Student: How can a small helical binder cover a site rich in greasy side chains while accommodating the polar and charged groups among them? The target is the flagellar hook-basal body complex protein FliE from Thermodesulfobium.

Target sequence: MKPIEPINSNLNPISLSNQAKPTSSFKDALLDFLGNVNTSLKEGDHAAEQLAAGQIDLPTALIKQEDAVLSMQLLMSVRNELIGAYQDLSRIIT

Starting minibinder: SEEAAEILGDFREAFLELLERLRPIIERRARGGPAAEALRNLHEAMLEDAPEDFEEIREESGDDPEVVVAALRDFFEPTLDVFEEFAEARR

Here is the predicted structure of the unmutated complex.
Amino acid sequence: MKPIEPINSNLNPISLSNQAKPTSSFKDALLDFLGNVNTSLKEGDHAAEQLAAGQIDLPTALIKQEDAVLSMQLLMSVRNELIGAYQDLSRIIT
Amino acid sequence: SEEAAEILGDFREAFLELLERLRPIIERRARGGPAAEALRNLHEAMLEDAPEDFEEIREESGDDPEVVVAALRDFFEPTLDVFEEFAEARR
Repeated sequence: MKPIEPINSNLNPISLSNQAKPTSSFKDALLDFLGNVNTSLKEGDHAAEQLAAGQIDLPTALIKQEDAVLSMQLLMSVRNELIGAYQDLSRIIT
Repeated sequence: SEEAAEILGDFREAFLELLERLRPIIERRARGGPAAEALRNLHEAMLEDAPEDFEEIREESGDDPEVVVAALRDFFEPTLDVFEEFAEARR
């Protein structure tokens, strides 16, 4: 049986932390924020299917969908502020 | 060394202004789902850890403006790498 490598996995966060240098707490907190946004979006996408399958009740499905909308709004707001700040900060350090 | 100190001071002020612009976004989402809580933690980490990071940059850079610029780039550039990695992972 020949080995199958269907995809080149994206860089593993564990591989990045292999470095002996401490990482910035800002980067770690940002990754946590993005991870929570991603989870919330995925749960909102699946809430209707879970409700139809009887896996969750209606109030739970509505909360998951509301959380997904709020998470998208948070993501866009933070992205806009960071892009603006990057432009300002780049002028200082260029 | 006045140049190095001025660059670091200007960057610090711009970074603090970014923190103040994020505050209303957090307050508008007071309900506190997991993403909102993570954003609040990010904001507090920036407030608590950034002064120590800037002090470390000042101590390591001495009075060389070029070294200060490189250190500030290393402080902020990972933010952009994270956003690019997030966008690529969604492909």

Tutor: We can compare each step with the current lead, initially this three-helix design. However plausible they seem, the structures and binding effects are computed, not measured.

Student: In the binder's first helix, Ile7 grazes target Ile92 and Arg21 forms a salt bridge with Glu81. In its second, Leu42 rests on target Phe26, Ala29 and Leu30. How would I7W/R21N/L42I change engagement?

Tutor: Predicted engagement weakens, and no reliable pose emerges. Losing the charge pair could contribute, but the three effects cannot be separated.

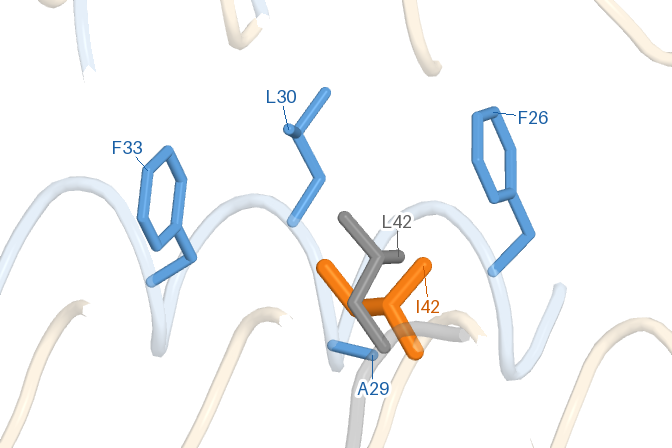
L42I overlaid on the earlier pose near Phe26, Ala29 and Leu30, with the old side chain gray, the new one orange and target residues blue. Each close-up shows one of several predicted models, with close polar atoms joined by dashes; only those that persist from model to model count as bonds in the text.

Student: Binder Phe11 covers target Leu89 and Ile93, while Leu22 meets target Glu81 and Ala38 meets Phe33 and Asn36. Does F11N/L22R/A38L make a weaker binder?

Tutor: Yes, weaker in the prediction, with its placement uncertain. Asparagine may cover that greasy pair poorly, among other possible causes.

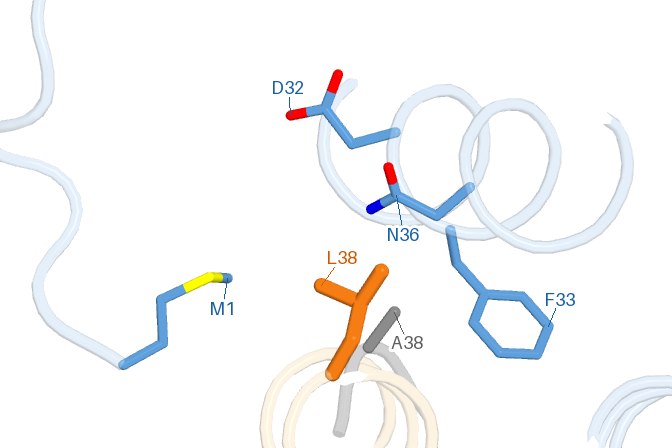
A38L beside target Asp32, Phe33 and Asn36.

Student: Can you tell me whether R21L alone, replacing the arginine paired with target Glu81, damages the interface?

Tutor: Yes, predicted binding suffers, and no dependable arrangement appears. Leucine cannot form a salt bridge, which suggests that this charge pair matters.

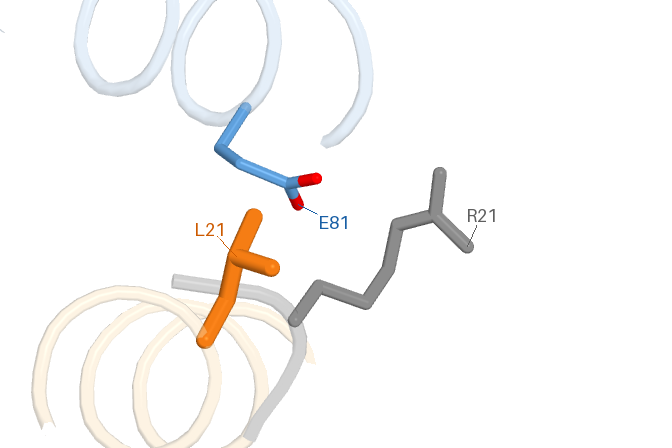
R21L beside target Glu81.

Student: Binder Ile7 brushes target Ile92, Ile25 lies against Ser77, and Leu39 against Phe33 and Val78. Does I7V/I25L/L39Y leave affinity intact?

Tutor: No, expected affinity drops. Without a trustworthy pose, there are no contacts to explain why.

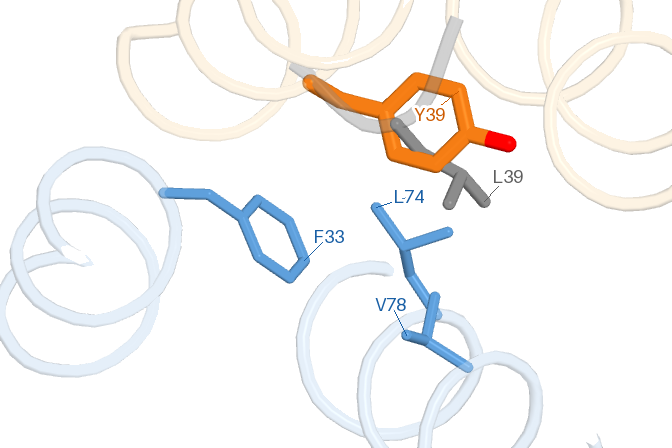
L39Y near target Phe33, Leu74 and Val78.

Student: So if I introduce I25V/A38G/L39S, shrinking side chains that touch target Ser77, Phe33, Asn36 and Val78, does binding go down?

Tutor: Yes, it is predicted to drop, and the docking is unresolved. Together these mutations may remove too much nonpolar surface.

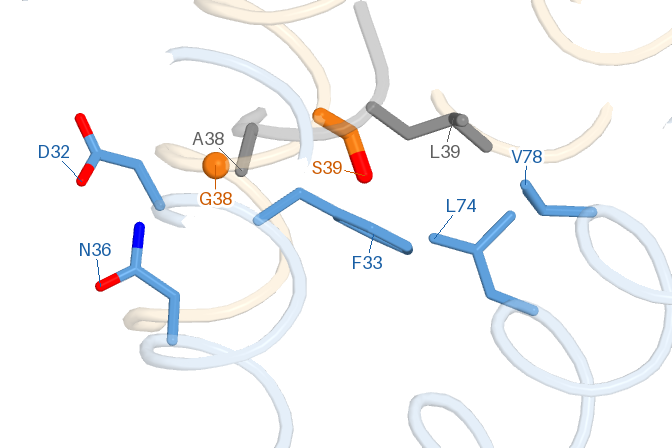
L39S and A38G near target Phe33, Asn36 and Val78.

Student: Binder Ala35 sits against target Asn36, Val37 and Ser71. True or false: A35Y makes a weaker binder.

Tutor: True, as modelled, with no convincing pose. Tyrosine may be too bulky where the second helix approaches the target so closely.

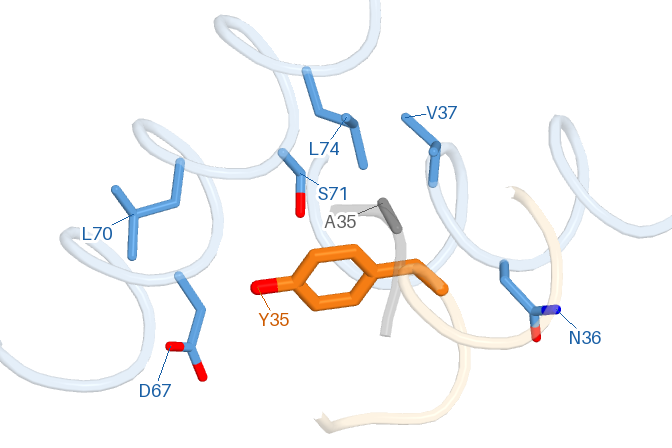
A35Y among target Asn36, Val37 and Ser71.

Student: Binder Ile7 and Asp53 just reach target Ile92 and Ser24, respectively, while Leu42 covers Phe26, Ala29 and Leu30. What would I7S/L42E/D53N do to engagement?

Tutor: It weakens computed engagement and leaves the pose in doubt. Burying glutamate in a greasy patch is costly, making L42E a suspect, though an unproven one.

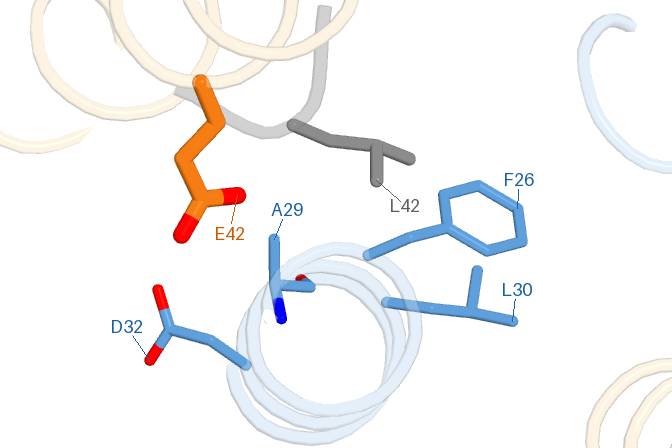
L42E overlaid on the earlier pose near target Phe26, Ala29 and Leu30.

Student: Binder Phe11 contacts target Leu89 and Ile93, Ala36 skims Leu74, and Leu39 contacts Phe33 and Val78. Does F11L/A36V/L39I weaken binding?

Tutor: Yes, according to the prediction, which settles on no clear complex. All three stay hydrophobic, so shape or helix preference may matter.

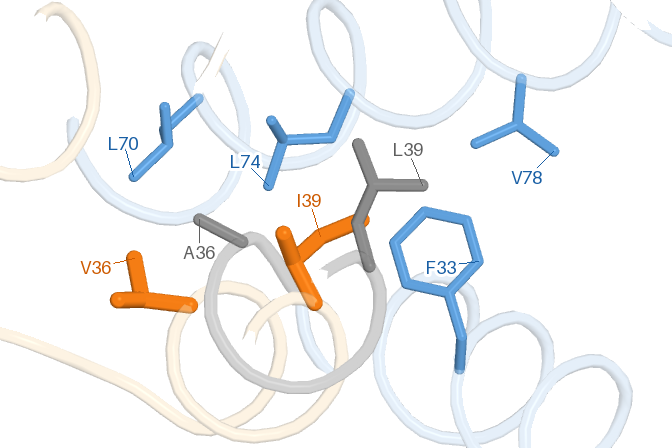
L39I and A36V near target Phe33, Leu74 and Val78.

Student: In the binder's third helix, Phe76 nestles against target Tyr86 and Leu89. Would F76K damage the interface?

Tutor: Yes, modelled binding suffers, with no credible placement. Lysine probably substitutes an unpaired charge for useful aromatic packing.

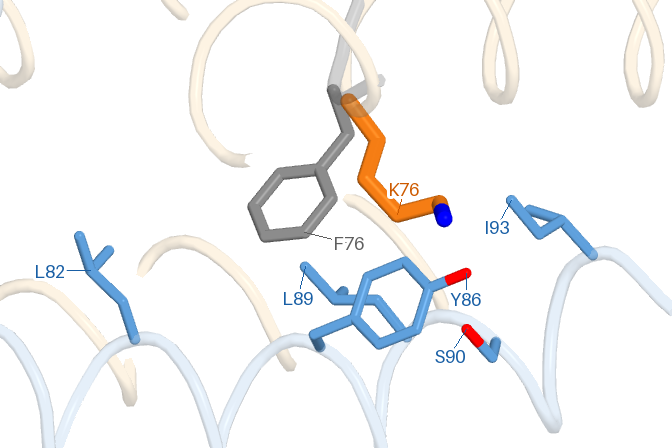
F76K overlaid on the earlier pose near target Tyr86 and Leu89.

Student: Binder Ile25 meets target Ser77, Arg28 has no steady partner, and Val82 grazes target Leu31 and Leu34. Does affinity survive I25S/R28Y/V82E intact?

Tutor: No, predicted affinity falls, and the geometry is uncertain. A charge beside two leucines could be unfavorable, but that mutation is not isolated.

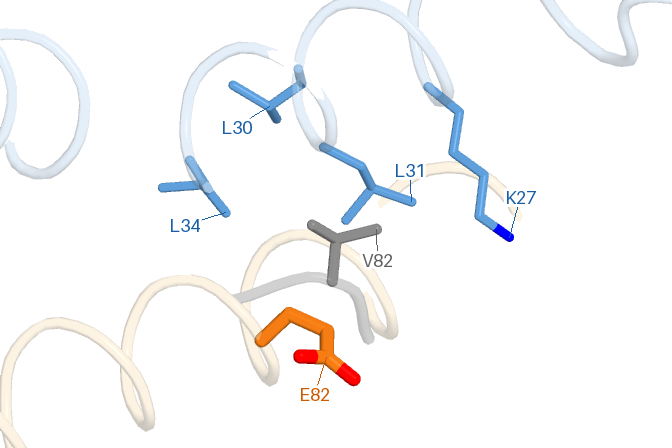
V82E near target Leu31 and Leu34.

Student: Binder Leu18 touches target Glu81 and Ala85, Ile25 touches Ser77, and Asp49 hydrogen-bonds to Ser25. If I introduce L18Y/I25R/D49Y, does binding go down?

Tutor: Yes, it is expected to drop. Crowding by larger side chains is conceivable, but there is no firm pose to show it.

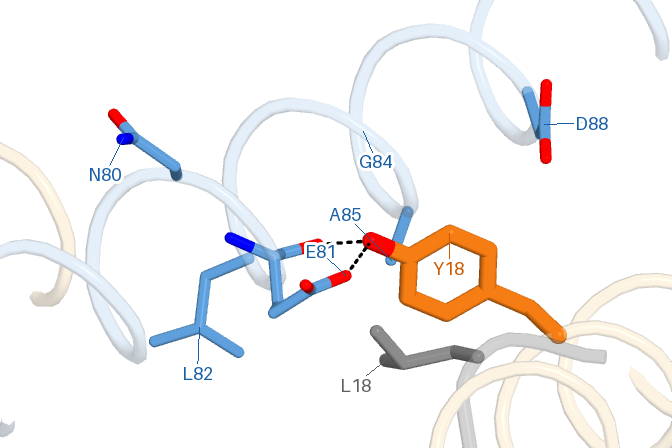
L18Y near target Glu81 and Ala85.

Student: Binder Leu39 rests on target Phe33 and Val78. True or false: L39F alone weakens binding.

Tutor: False, predicted binding strengthens, and this becomes the current lead. The ring keeps both contacts and adds target Leu74, apparently filling the hydrophobic space better. Binder Asp49 also gains a hydrogen bond to target Ser25's backbone. The earlier tyrosine had a similar ring, but carried a hydroxyl and came with other mutations.

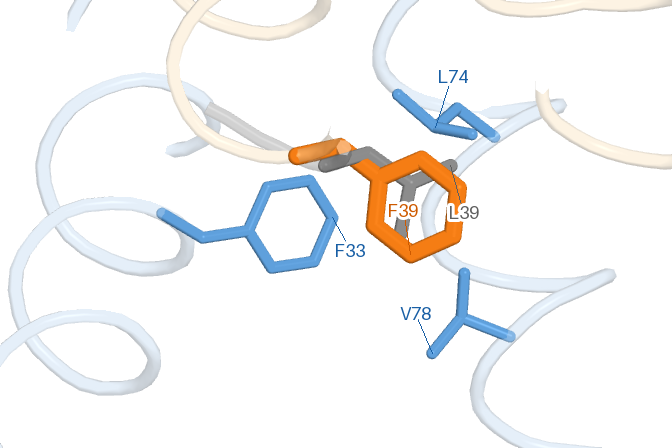
L39F among target Phe33, Leu74 and Val78.

Student: Binder Val69, in the third helix, leans on target Ile93. How would V69K change engagement?

Tutor: It strengthens modelled engagement and joins the current lead. Lysine still touches Ile93 and hydrogen-bonds to the backbone of target Thr94. Its carbon chain and polar tip seem to suit this end of the target, even though binder Asp49 loses its backbone bond.

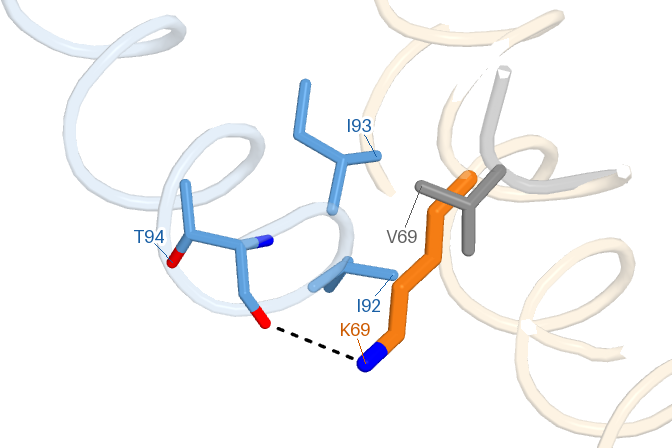
V69K near target Ile93 and Thr94.

Student: Binder Pro34 brushes target Asn36, Ala38 meets Asp32, Phe33 and Asn36, and Phe86 spans Leu34, Val37, Asn38 and Leu75. Does P34T/A38Y/F86H make a weaker binder?

Tutor: Yes, it is predicted to be weaker. Binder Thr34 adds a faint touch on target Asp67 and Tyr38 keeps alanine's partners, but His86 retains only target Leu34. That lost coverage is a plausible cause, though not isolated.

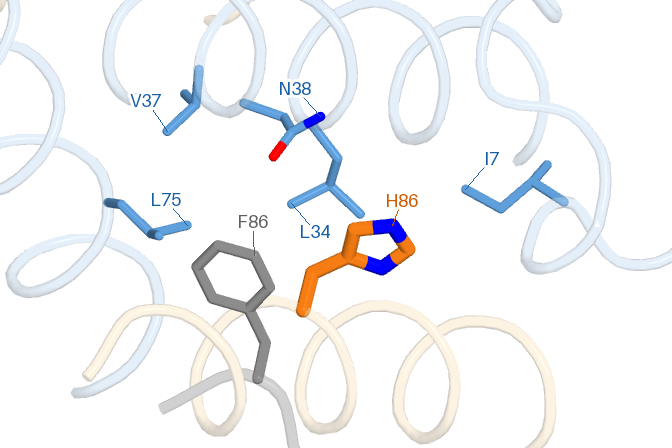
F86H near target Leu34, Val37, Asn38 and Leu75.

Student: Can you tell me whether A38G alone, removing the methyl against target Asp32, Phe33 and Asn36, harms the interface?

Tutor: Yes, computed binding suffers. Glycine only skims Phe33 and Asn36, and binder Ala35 trades target Asn36 for Ser71. Alanine probably supplies both a snug fit and helix stability.

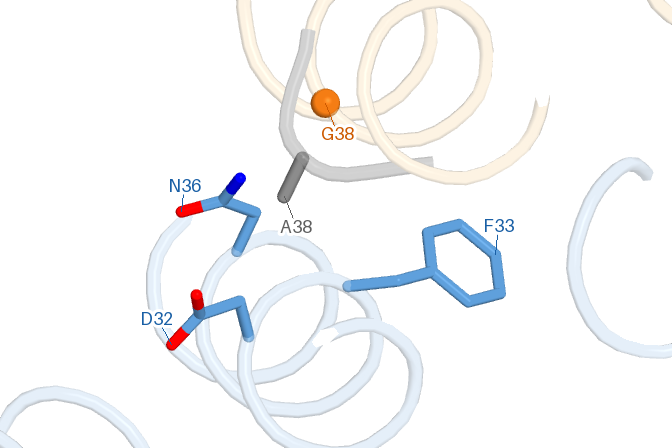
A38G beside target Asp32, Phe33 and Asn36.

Student: Binder Phe83 reaches target Leu30, Phe33, Leu34, Leu75, Val78, Arg79 and Leu82. Does F83V leave affinity intact?

Tutor: Yes, predicted affinity is about the same, and the current lead keeps phenylalanine. Valine retains only Arg79 and Leu82. Binder Phe76 and Leu80 pick up target Leu82 and Ile83, respectively, which may compensate.

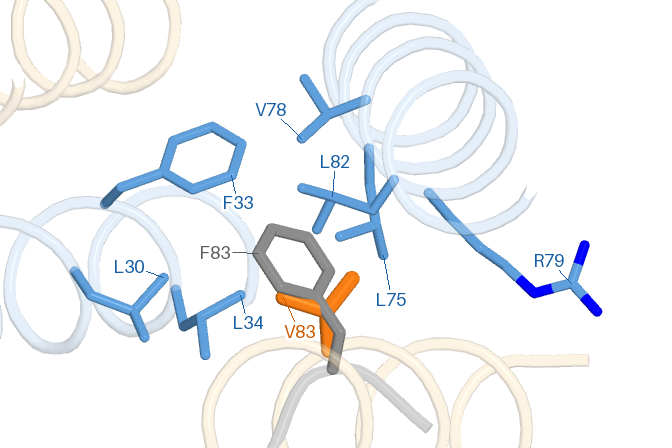
F83V near target Phe33, Val78, Arg79 and Leu82.

Student: Binder Glu6 has no steady target contact, Thr79 touches target Phe26 and Leu30, and Leu80 touches Leu82 and Tyr86. So with E6R/T79L/L80I, does binding go down?

Tutor: No, it is predicted to go up, and all three carry forward. Arg6 has no steady partner either, Leu79 keeps target Leu30, and Ile80 keeps Tyr86. Binder Phe75 now packs against target Phe26. Leucine may suit this greasy patch better than threonine, but the contacts do not clearly explain the gain.

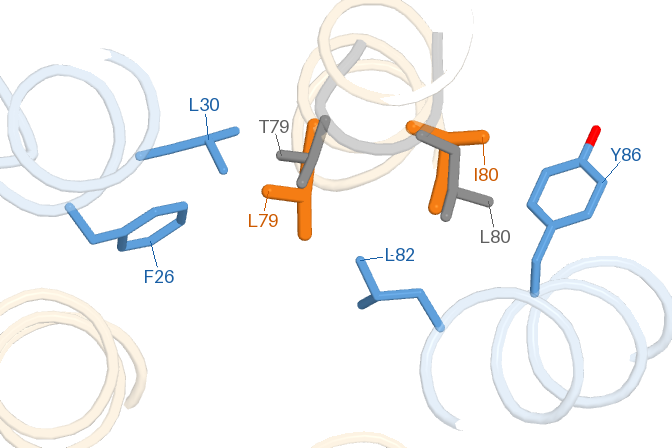
T79L and L80I near target Phe26, Leu30, Leu82 and Tyr86.

Student: Binder Arg31, in a loop, pairs with target Glu66, and Asp49 grazes Ser25 and Phe26. Binder Phe83 now contacts target Leu34, Leu75, Val78 and Leu82. True or false: R31H/D49H/F83Y weakens binding.

Tutor: False, modelled binding is stronger, making this the current lead. His31 loses the salt bridge, and His49 keeps the same light contacts. Tyr83 adds target Leu30, Phe33 and Arg79, and hydrogen-bonds to Leu75's backbone. Target Arg79 also gains packing from binder Glu84 and a salt bridge with Glu88. A ring with a satisfied hydroxyl plausibly helps, though the credit belongs to the set.

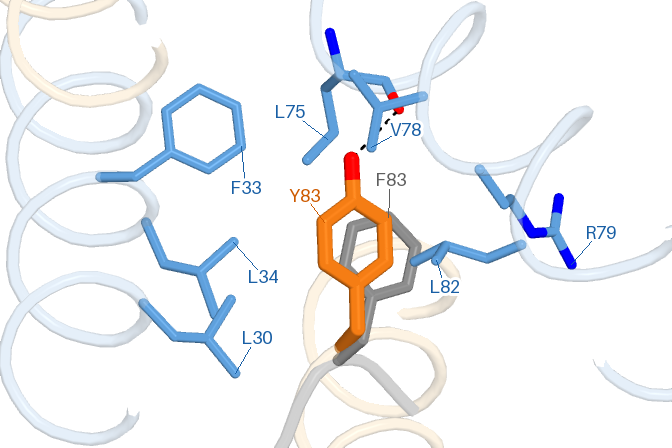
F83Y among target Leu30, Phe33, Leu75 and Arg79.

Student: Binder Phe75 lies against target Phe26. How would F75I change engagement?

Tutor: It weakens predicted engagement greatly, so phenylalanine stays. Isoleucine loses Phe26 and only brushes target Ser24, although binder Tyr83 gains a hydrogen bond to target Arg79's backbone. The contact between the two rings seems important.

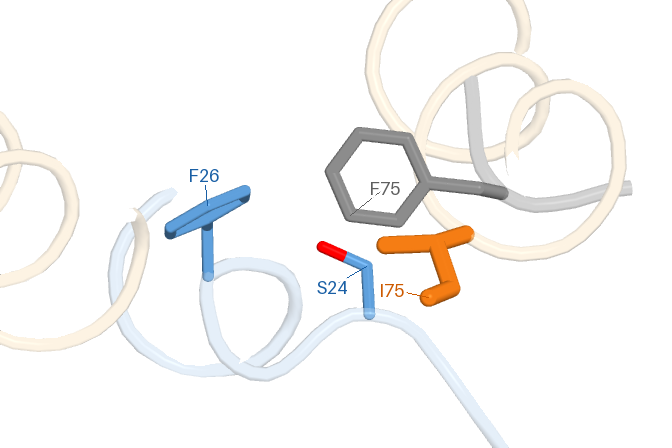
F75I near target Ser24 and Phe26.

Student: Which design comes out best overall?

Tutor: The one carrying E6R/R31H/L39F/D49H/V69K/T79L/L80I/F83Y. It is predicted to bind far better than the start, with a confidently modelled interface.

Final sequence: SEEAARILGDFREAFLELLERLRPIIERRAHGGPAAEAFRNLHEAMLEHAPEDFEEIREESGDDPEVVKAALRDFFEPLIDVYEEFAEARR

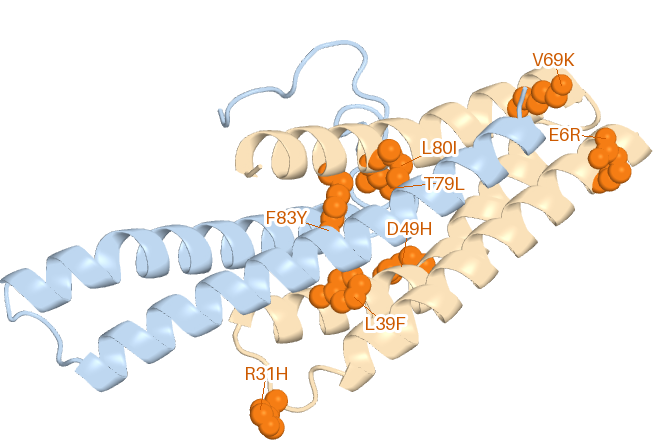
The final complex, with the target pale blue, the binder pale orange and side chains that differ from the start as orange spheres.

Student: What does this target want from a binder?

Tutor: The predictions favor broad hydrophobic coverage with well-placed polar partners. Single mutations support binder Phe39 against target Phe33, Leu74 and Val78, Phe75 against Phe26, and Phe76 against Tyr86 and Leu89. They also support binder Arg21 opposite target Glu81, Lys69 reaching Thr94's backbone, and alanines at binder positions 35 and 38.

Binder Phe11, Leu42, Leu79, Ile80, Tyr83 and Phe86 extend the coverage, but their support comes from grouped mutations, and position 83 tolerates valine in an earlier lead. The predictions disfavor tyrosine at binder position 35, glycine at 38, trading the rings at 75 or 76 for isoleucine or lysine, respectively, and giving up the salt bridge at 21.